# Shaping a minibinder for a PIN domain nuclease

The target is a PIN domain nuclease from a Pseudomonadota toxin-antitoxin system.

Target sequence: MSKMILDASAILAYLFDESSAEMVTPVLENGQGIMSSVNYAEVVSKLIDHHMPAEAIRAALDDLDVEVIAFDTQQAFITGELRADSKPLGLSLGDRACLALASVLQLPVLTADHHWTLMPGTLDVRVIREKKRG

Starting binder: NKPPLIVNIKLLKKMLSQSDDPEDRREIREMLRFVRENIDNPDIDVHEVFRQYFELEDRIRRRRAQ

Predicted complex (target, then binder):
């Protein structure tokens, strides 16, 4: 199993134990998750909105064992370049930061947002989904 | 209040999976039971629940250090 980029929605699905996290769980439990520091901030912001104390947020995120990659100027430029194709799809700055990181690292991405699959290019975008019942 | 309690349960489950001592496991299971029984309680104090989690973590860590 190779490393994968996880956006904020994928991490939150895991943290909140949503059924859609079935694809995310093995990535994190095998130590293969990577995320942009921008998406890390989005996750922290969401947990703050849910009234988690800061030390609890830190514990929960540390427990993920995910590799957090700093958002540098190379990623920032690519994030900006993605605006033209991503704006019609409603992708946020954070979504584009995730895609920029995936572009730099040439790694597949897990997200809950199917609109990411409509982006042009060759990035491997996988949408998390509920487990089908047989 | 439900999402942060779900995170608390996830942290407790991991603590339980990493603990072999029967008394530690009993304490973790008791806390798991408490949080689960209050998952839909709108009056639950999320900060107090996490304070109790860290207190339990500290007790277990000290026992393992002996």
């Amino acid at each position: 199993m190779s490393k994968m980029i996880l956006d904020a929605s994928a991490i939150l699905a895991y943290l909140f134990d949503e059924s859609s996290a079935e694809m995310v769980t093995p990535v994190l439990e095998n130590g293969q998750g990577i995320m942009s520091s921008v998406n890390y901030a989005e996750v922290v912001s969401k947990l703050i909105d849910h009234h988690m104390p800061a030390e609890a947020i830190r514990a929960a995120l540390d427990d993920l064992d995910v590799e957090v990659i700093a958002f540098d100027t190379q990623q920032a430029f690519i994030t900006g370049e993605l605006r033209a194709d991503s704006k019609p799809l409603g992708l946020s700055l954070g979504d584009r930061a995730c895609l920029a990181l995936a572009s730099v690292l040439q790694l597949p991405v897990l997200t809950a947002d199917h609109h990411w699959t409509l982006m042009p290019g060759t990035l491997d975008v996988r949408v998390i989904r509920e487990k089908k019942r047989g | 209040n439900k999402p942060p309690l779900i995170v608390n349960i996830k942290l407790l489950k991991k603590m339980l999976s990493q603990s072999d001592d029967p008394e530690d496991r009993r304490e973790i299971r008791e806390m798991l039971r408490f949080v689960r029984e209050n998952i839909d309680n709108p009056d639950i104090d999320v900060h107090e629940v996490f304070r109790q989690y860290f207190e339990l973590e500290d007790r277990i860590r000290r026992r393992r250090a002996q």

Every structure and outcome here is computed, with nothing measured in a laboratory.

## Helix 1 and the N-terminus

Round 1 tries P4->G + L11->R. Binder P4 rests on target H50 and M52, and L11 on target D63. Here's the takeaway: predicted binding deteriorates, so the starting design remains the running best. R11 forms a salt bridge with target D63 and a hydrogen bond to the A59 backbone, but G4 only grazes its partners, and binder V7 and K10 lose target L15. The lost packing may outweigh the polar gains.

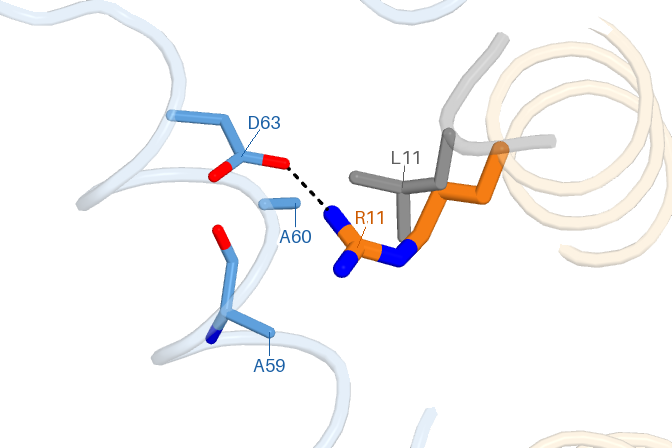
L11->R near target A59, A60 and D63, with the old side chain gray, the new one orange and target residues blue. Here and below, any dashes link polar atoms that lie close in one sampled model; some don't hold up in repeat predictions, and the text doesn't count them.

Round 2 makes N1->D, at a position without steady target contact. For this variant, predicted affinity stays about level, and the replacement is not kept. D1 hydrogen-bonds to target H50, apparently adding little by itself.

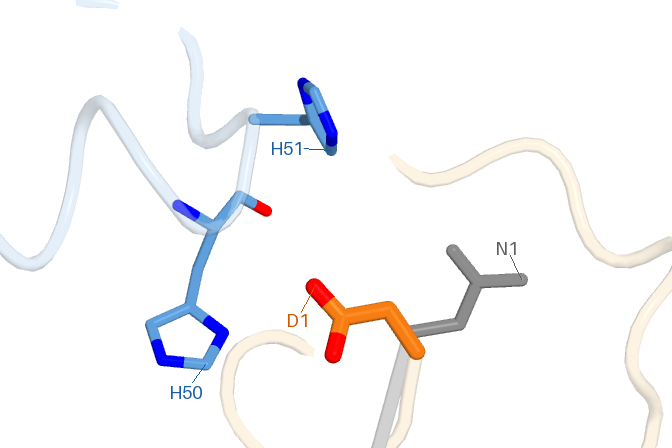
N1->D beside target H50 and H51.

Round 3 tests I6->W, where isoleucine lies against target F16 and D17. The modelled affinity trails that of the running best. Tryptophan touches the same two residues, so the contacts leave the drop unexplained.

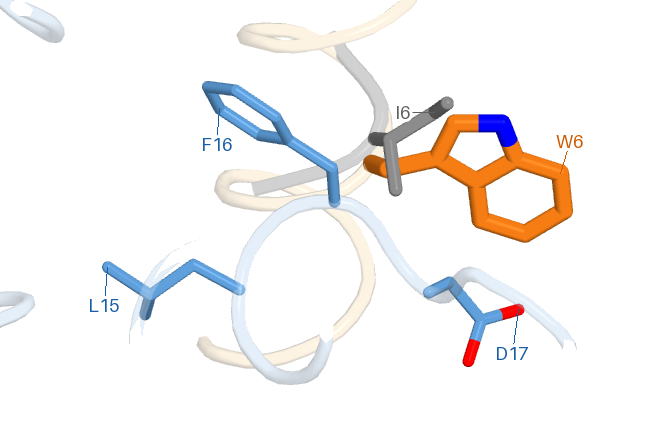
I6->W with target L15, F16 and D17.

## The contact faces of helices 1 and 3

Round 4 brings F54->K to helix 3, where the ring covers target E55, A56 and A59. This replacement is expected to lower affinity. K54 forms a salt bridge with E55 but leaves both alanines, and binder H47 loses target P53. An exposed charge pair is probably poor compensation for uncovering nonpolar surface.

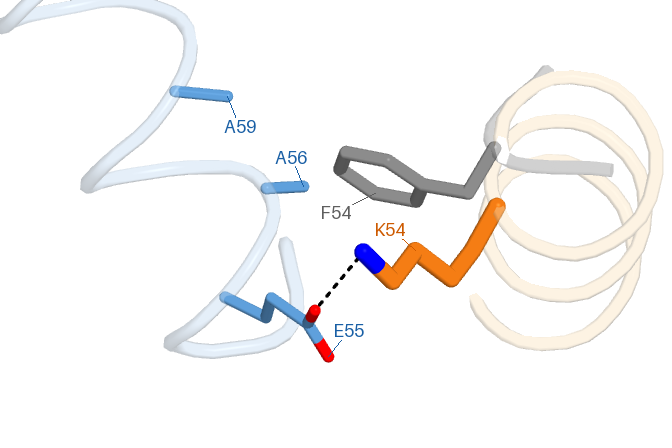
F54->K facing target E55, A56 and A59.

Round 5 combines P3->L + K10->N + L11->W. Binder P3 touches target F16 and H50, and L11 touches target D63. Binder K10 lies along target Y14 and L15, hydrogen-bonds to the Y14 backbone and pairs with D17. The takeaway is that predicted binding deteriorates sharply. No reliable bound structure emerges, so the loss cannot be traced to any one replacement.

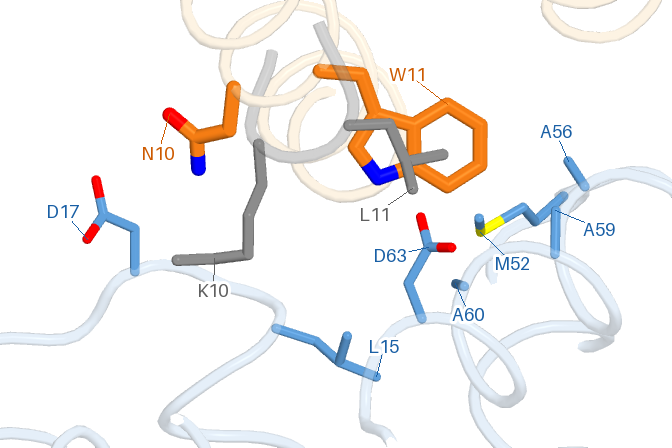
L11->W and K10->N amid target residues including L15, D17, A60 and D63.

Round 6 tries P3->I + V7->F + L11->M. Binder V7 nestles among target L15, F16 and M52, between P3 on target F16 and H50 and L11 on target D63. For this variant, computed affinity falls far below the running best. Its placement is uncertain, though phenylalanine may be too bulky for position 7.

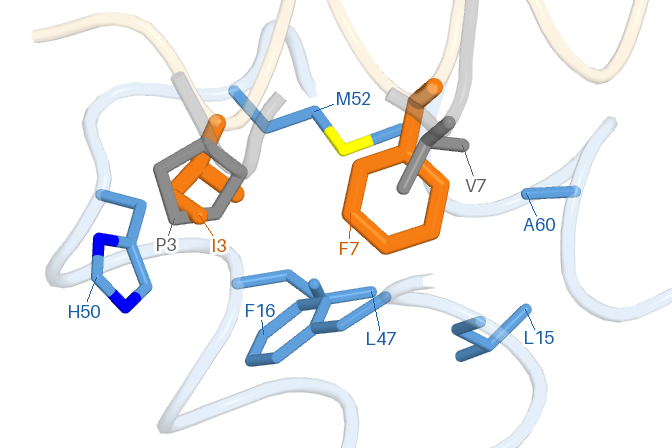
V7->F and P3->I near target L15, F16, L47, H50 and M52.

Round 7 takes L11->M alone, replacing the leucine beside target D63. The predicted affinity exceeds that of the running best, and M11 is carried forward. Methionine settles on target A59 and A60, although binder K14 loses its salt bridge to target D63. A flexible nonpolar chain plausibly suits the alanines' small methyl groups. The loss in round 6 therefore probably involves the other replacements.

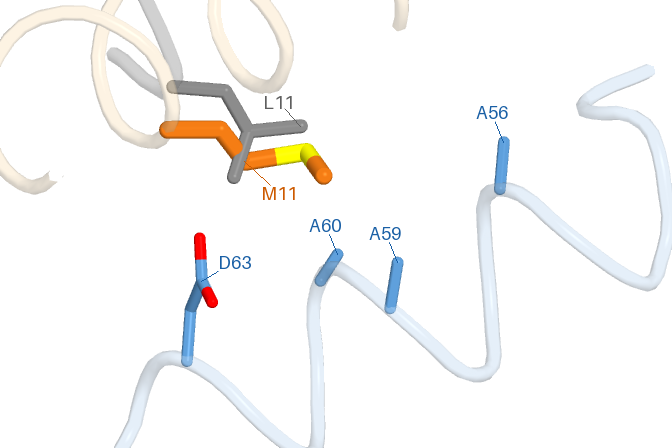
L11->M with target A56, A59, A60 and D63.

Round 8 makes P4->T + K14->N. Binder P4 sits on target H50 and M52, while K14 now touches target D63 and pairs with D65. Together the replacements are expected to lower affinity. T4 keeps target M52 and hydrogen-bonds to the H50 backbone, and N14 hydrogen-bonds to D63. These bonds may not repay the loss of proline's rigidity and lysine's charge.

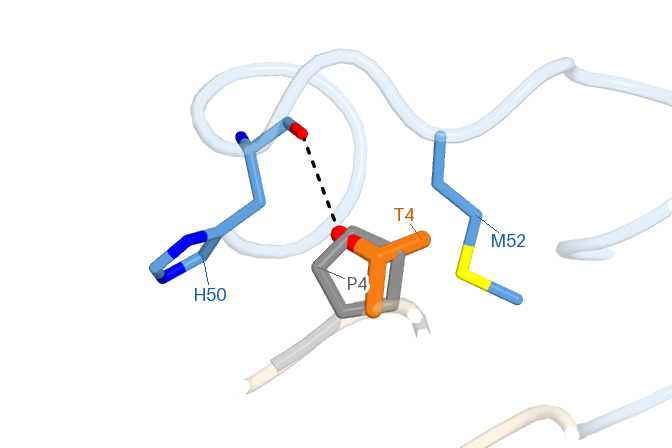
P4->T beside target H50 and M52.

Round 9 tests F50->M + F54->K. Binder F50 lies on target M52 and A56, and F54 on target E55, A56 and A59. The upshot is that modelled binding deteriorates greatly. The new contacts cannot be placed with confidence, but removing both rings likely strips helix 3 of its main nonpolar footing.

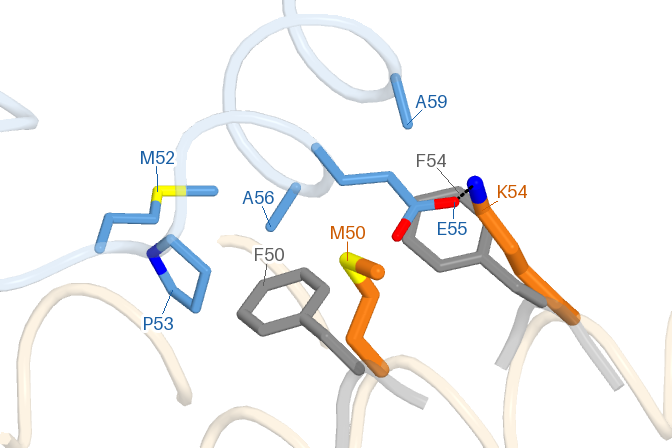
F50->M + F54->K opposite target M52, P53, E55, A56 and A59.

Round 10 combines N1->D + P3->K + V7->I. Binder N1 has no steady partner, P3 touches target F16 and H50, and V7 meets target L15, F16 and M52. For this variant, predicted affinity rises, and all three replacements join the running best.

D1 leans on target H50 and hydrogen-bonds to it, K3 keeps proline's partners, and I7 adds target L47 to valine's contacts. Isoleucine's extra carbon may fill this hydrophobic patch better, but its contribution is not isolated. Only N1->D has been tried alone, with little effect.

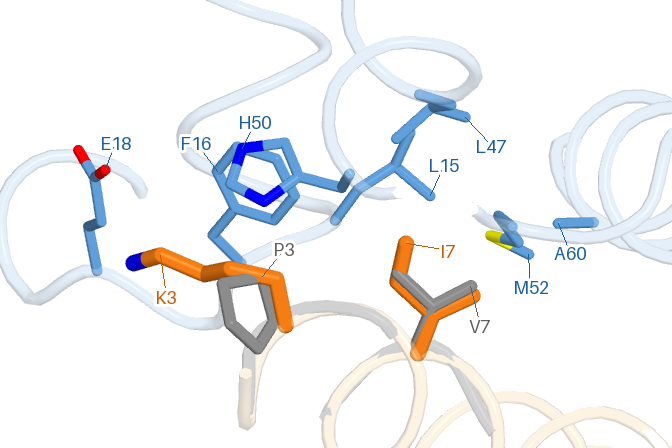
V7->I and P3->K near target L15, F16, L47, H50 and M52.

Round 11 tries K14->R + F50->N. Binder K14 touches target D63, hydrogen-bonds to its backbone and pairs with D65, while F50 covers target M52 and A56. The computed affinity trails that of the running best by a wide margin. R14 moves the salt bridge to D63, and N50 touches target P53 and A56 but not M52. Losing the backbone bond, the ring's cover over M52, or both could be responsible.

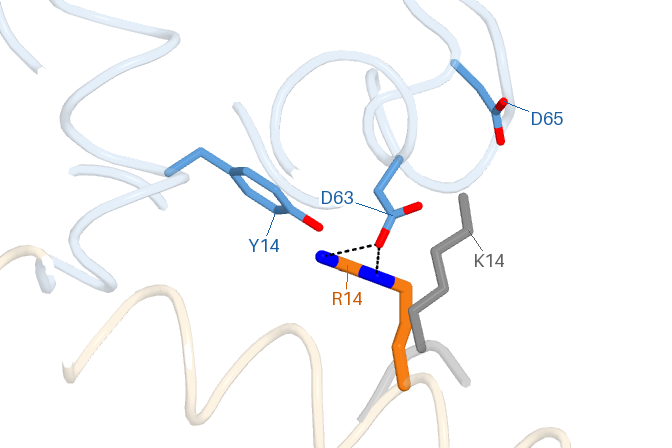
K14->R with target Y14, D63 and D65.

Round 12 makes K3->F + I7->W + H47->M. Binder K3 contacts target F16 and H50, I7 contacts target L15, F16, L47 and M52, and binder H47 contacts target P53. The combination is expected to lower affinity severely. F3 and M47 keep their positions' partners, but W7 trades target F16 and L47 for A59 and A60. Binder M11 loses those alanines and K10 loses target L15, suggesting that tryptophan crowds its neighbours.

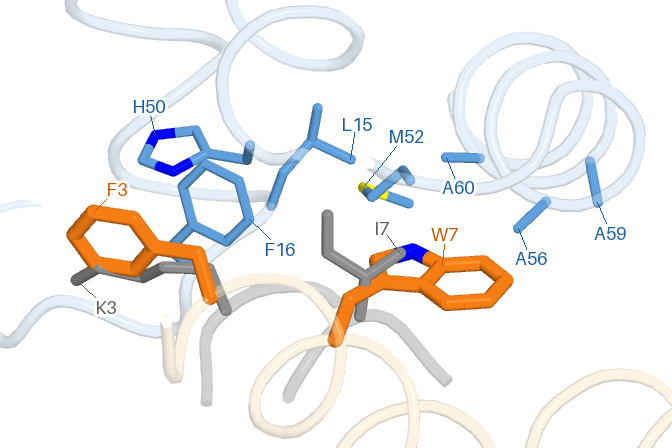
I7->W and K3->F among target residues including L15, F16, H50, A59 and A60.

## Around target H50 to P53, and along binder helix 3

Round 13 tests P4->R, where proline currently rests on target M52. Here's the takeaway: predicted binding deteriorates steeply. R4 still reaches M52, but binder D1 no longer lies against target H50. So small a change in contacts hints that proline matters for its shape, perhaps by steadying the start of helix 1.

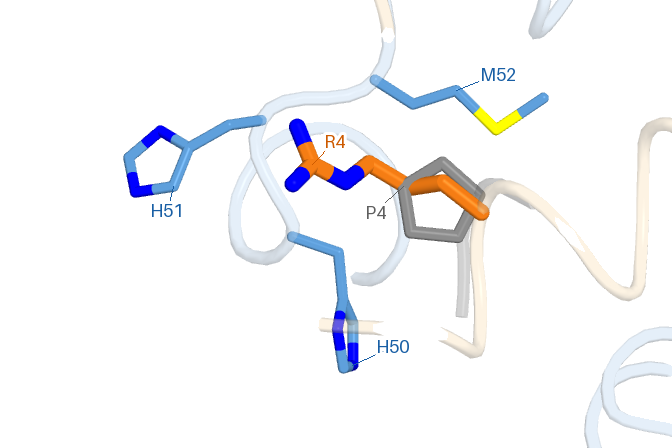
P4->R beside target H50, H51 and M52.

Round 14 makes D58->G, at a helix 3 position with no lasting target contact. Modelled affinity stays roughly level with the running best, and D58 is retained. Glycine finds no partner either, consistent with a position outside the interface.

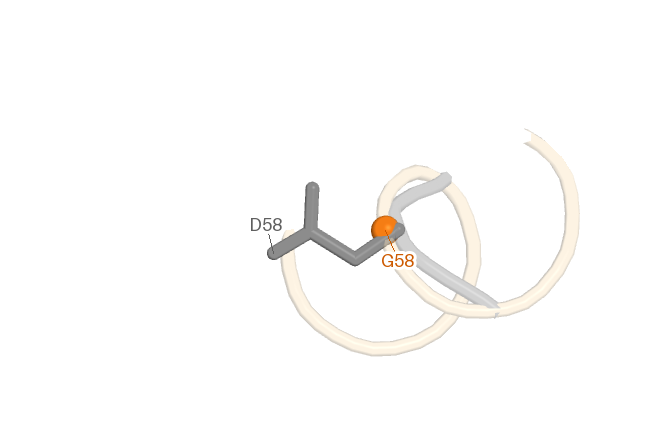
D58->G, with no target residue near enough to draw.

Round 15 tries K3->R + P4->Q. Binder K3 lies on target F16 and H50, and P4 on target M52. The predicted affinity lags far behind that of the running best. Those contacts survive, and Q4 adds a hydrogen bond to the H50 backbone, but binder D1 again loses its packing against H50. The resemblance to round 13 makes proline's removal a likely contributor.

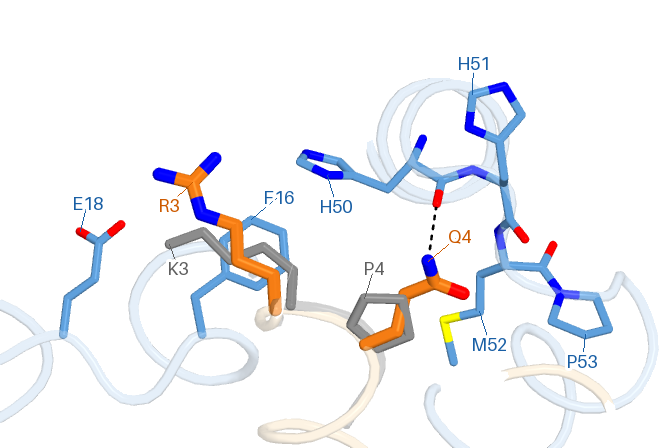
K3->R + P4->Q near target F16, E18, H50 and M52.

Round 16 pairs P4->L + H47->F, whose original residues touch target M52 and P53 respectively. These replacements are expected to lower affinity drastically. Without a dependable bound arrangement, contacts offer no explanation, though the result fits the apparent preference for proline.

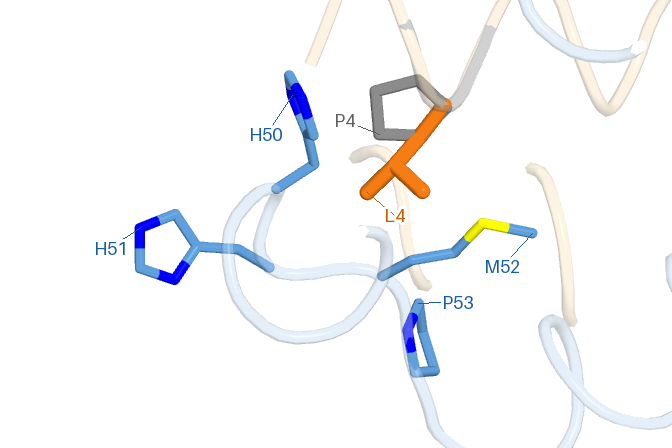
P4->L, laid onto the earlier design's pose, with target H50, H51, M52 and P53.

## Helix 1 and the binder's periphery

Round 17 makes D1->S + M11->K. Binder D1 touches and hydrogen-bonds to target H50, and M11 covers target A59 and A60. In short, computed binding deteriorates sharply. S1 keeps the hydrogen bond, but K11 leaves the alanines to pair with target D63, and binder K14 loses its D63 packing and D65 salt bridge. The new lysine may both uncover nonpolar surface and compete with K14.

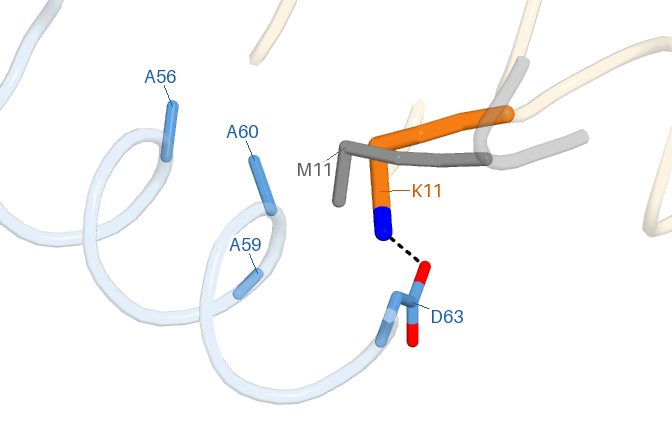
M11->K with target A56, A59, A60 and D63.

Round 18 tries D20->E + E57->R, in a binder loop and helix 3 respectively, where neither residue steadily touches the target. For this variant, predicted affinity rises, and both replacements are kept. Neither new residue makes steady contact, so the gain is unexplained, although an indirect effect on fold or charge balance is possible.

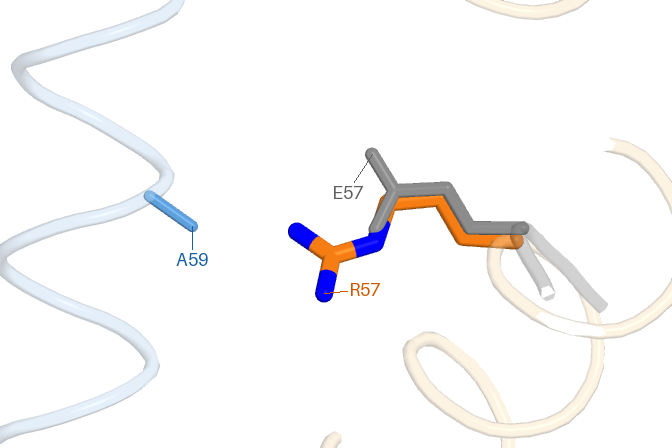
E57->R with target A59.

## The whole interface

The overall best design carries N1->D + P3->K + V7->I + L11->M + D20->E + E57->R. Its interface is confidently modelled, and its predicted binding is far better than the starting design's.

Final binder: DKKPLIINIKMLKKMLSQSEDPEDRREIREMLRFVRENIDNPDIDVHEVFRQYFELRDRIRRRRAQ

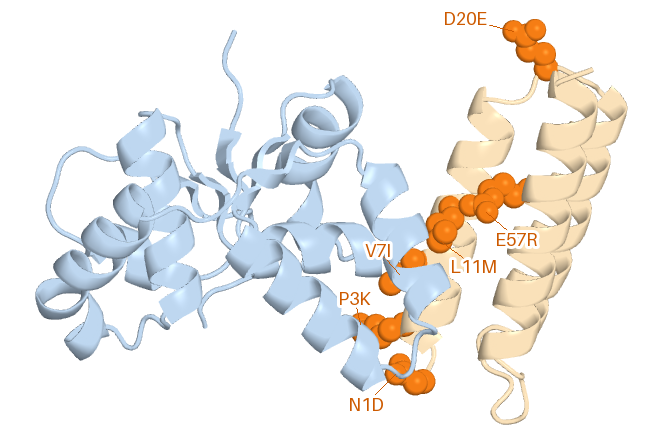
The final complex, with the target pale blue, the binder pale orange and side chains changed from the start as orange spheres.

The predictions favor a closely fitted nonpolar centre. Binder position 7 suits a medium branched chain, with isoleucine reaching target L15, F16, L47 and M52. Position 11 suits methionine over target A59 and A60, and position 6 prefers isoleucine to tryptophan against target F16. From helix 3, the rings of F50 and F54 cover target M52, E55, A56 and A59, while binder H47 meets target P53. Proline is favored at position 4, since every variant lacking it fares worse, though only one changes it alone.

Around that centre, the favored design places charged side chains: binder D1 at target H50, K3 along target F16 and H50, K10 paired with target D17, and K14 at target D63 and D65. The evidence for these comes mostly from combined replacements and is less specific.

The predictions argue against bulky aromatic rings at positions 6 and 7, against removing P4, and against charged or polar residues at 11, 50 and 54. On this target, they favor keeping nonpolar packing over trading it for a new salt bridge or hydrogen bond.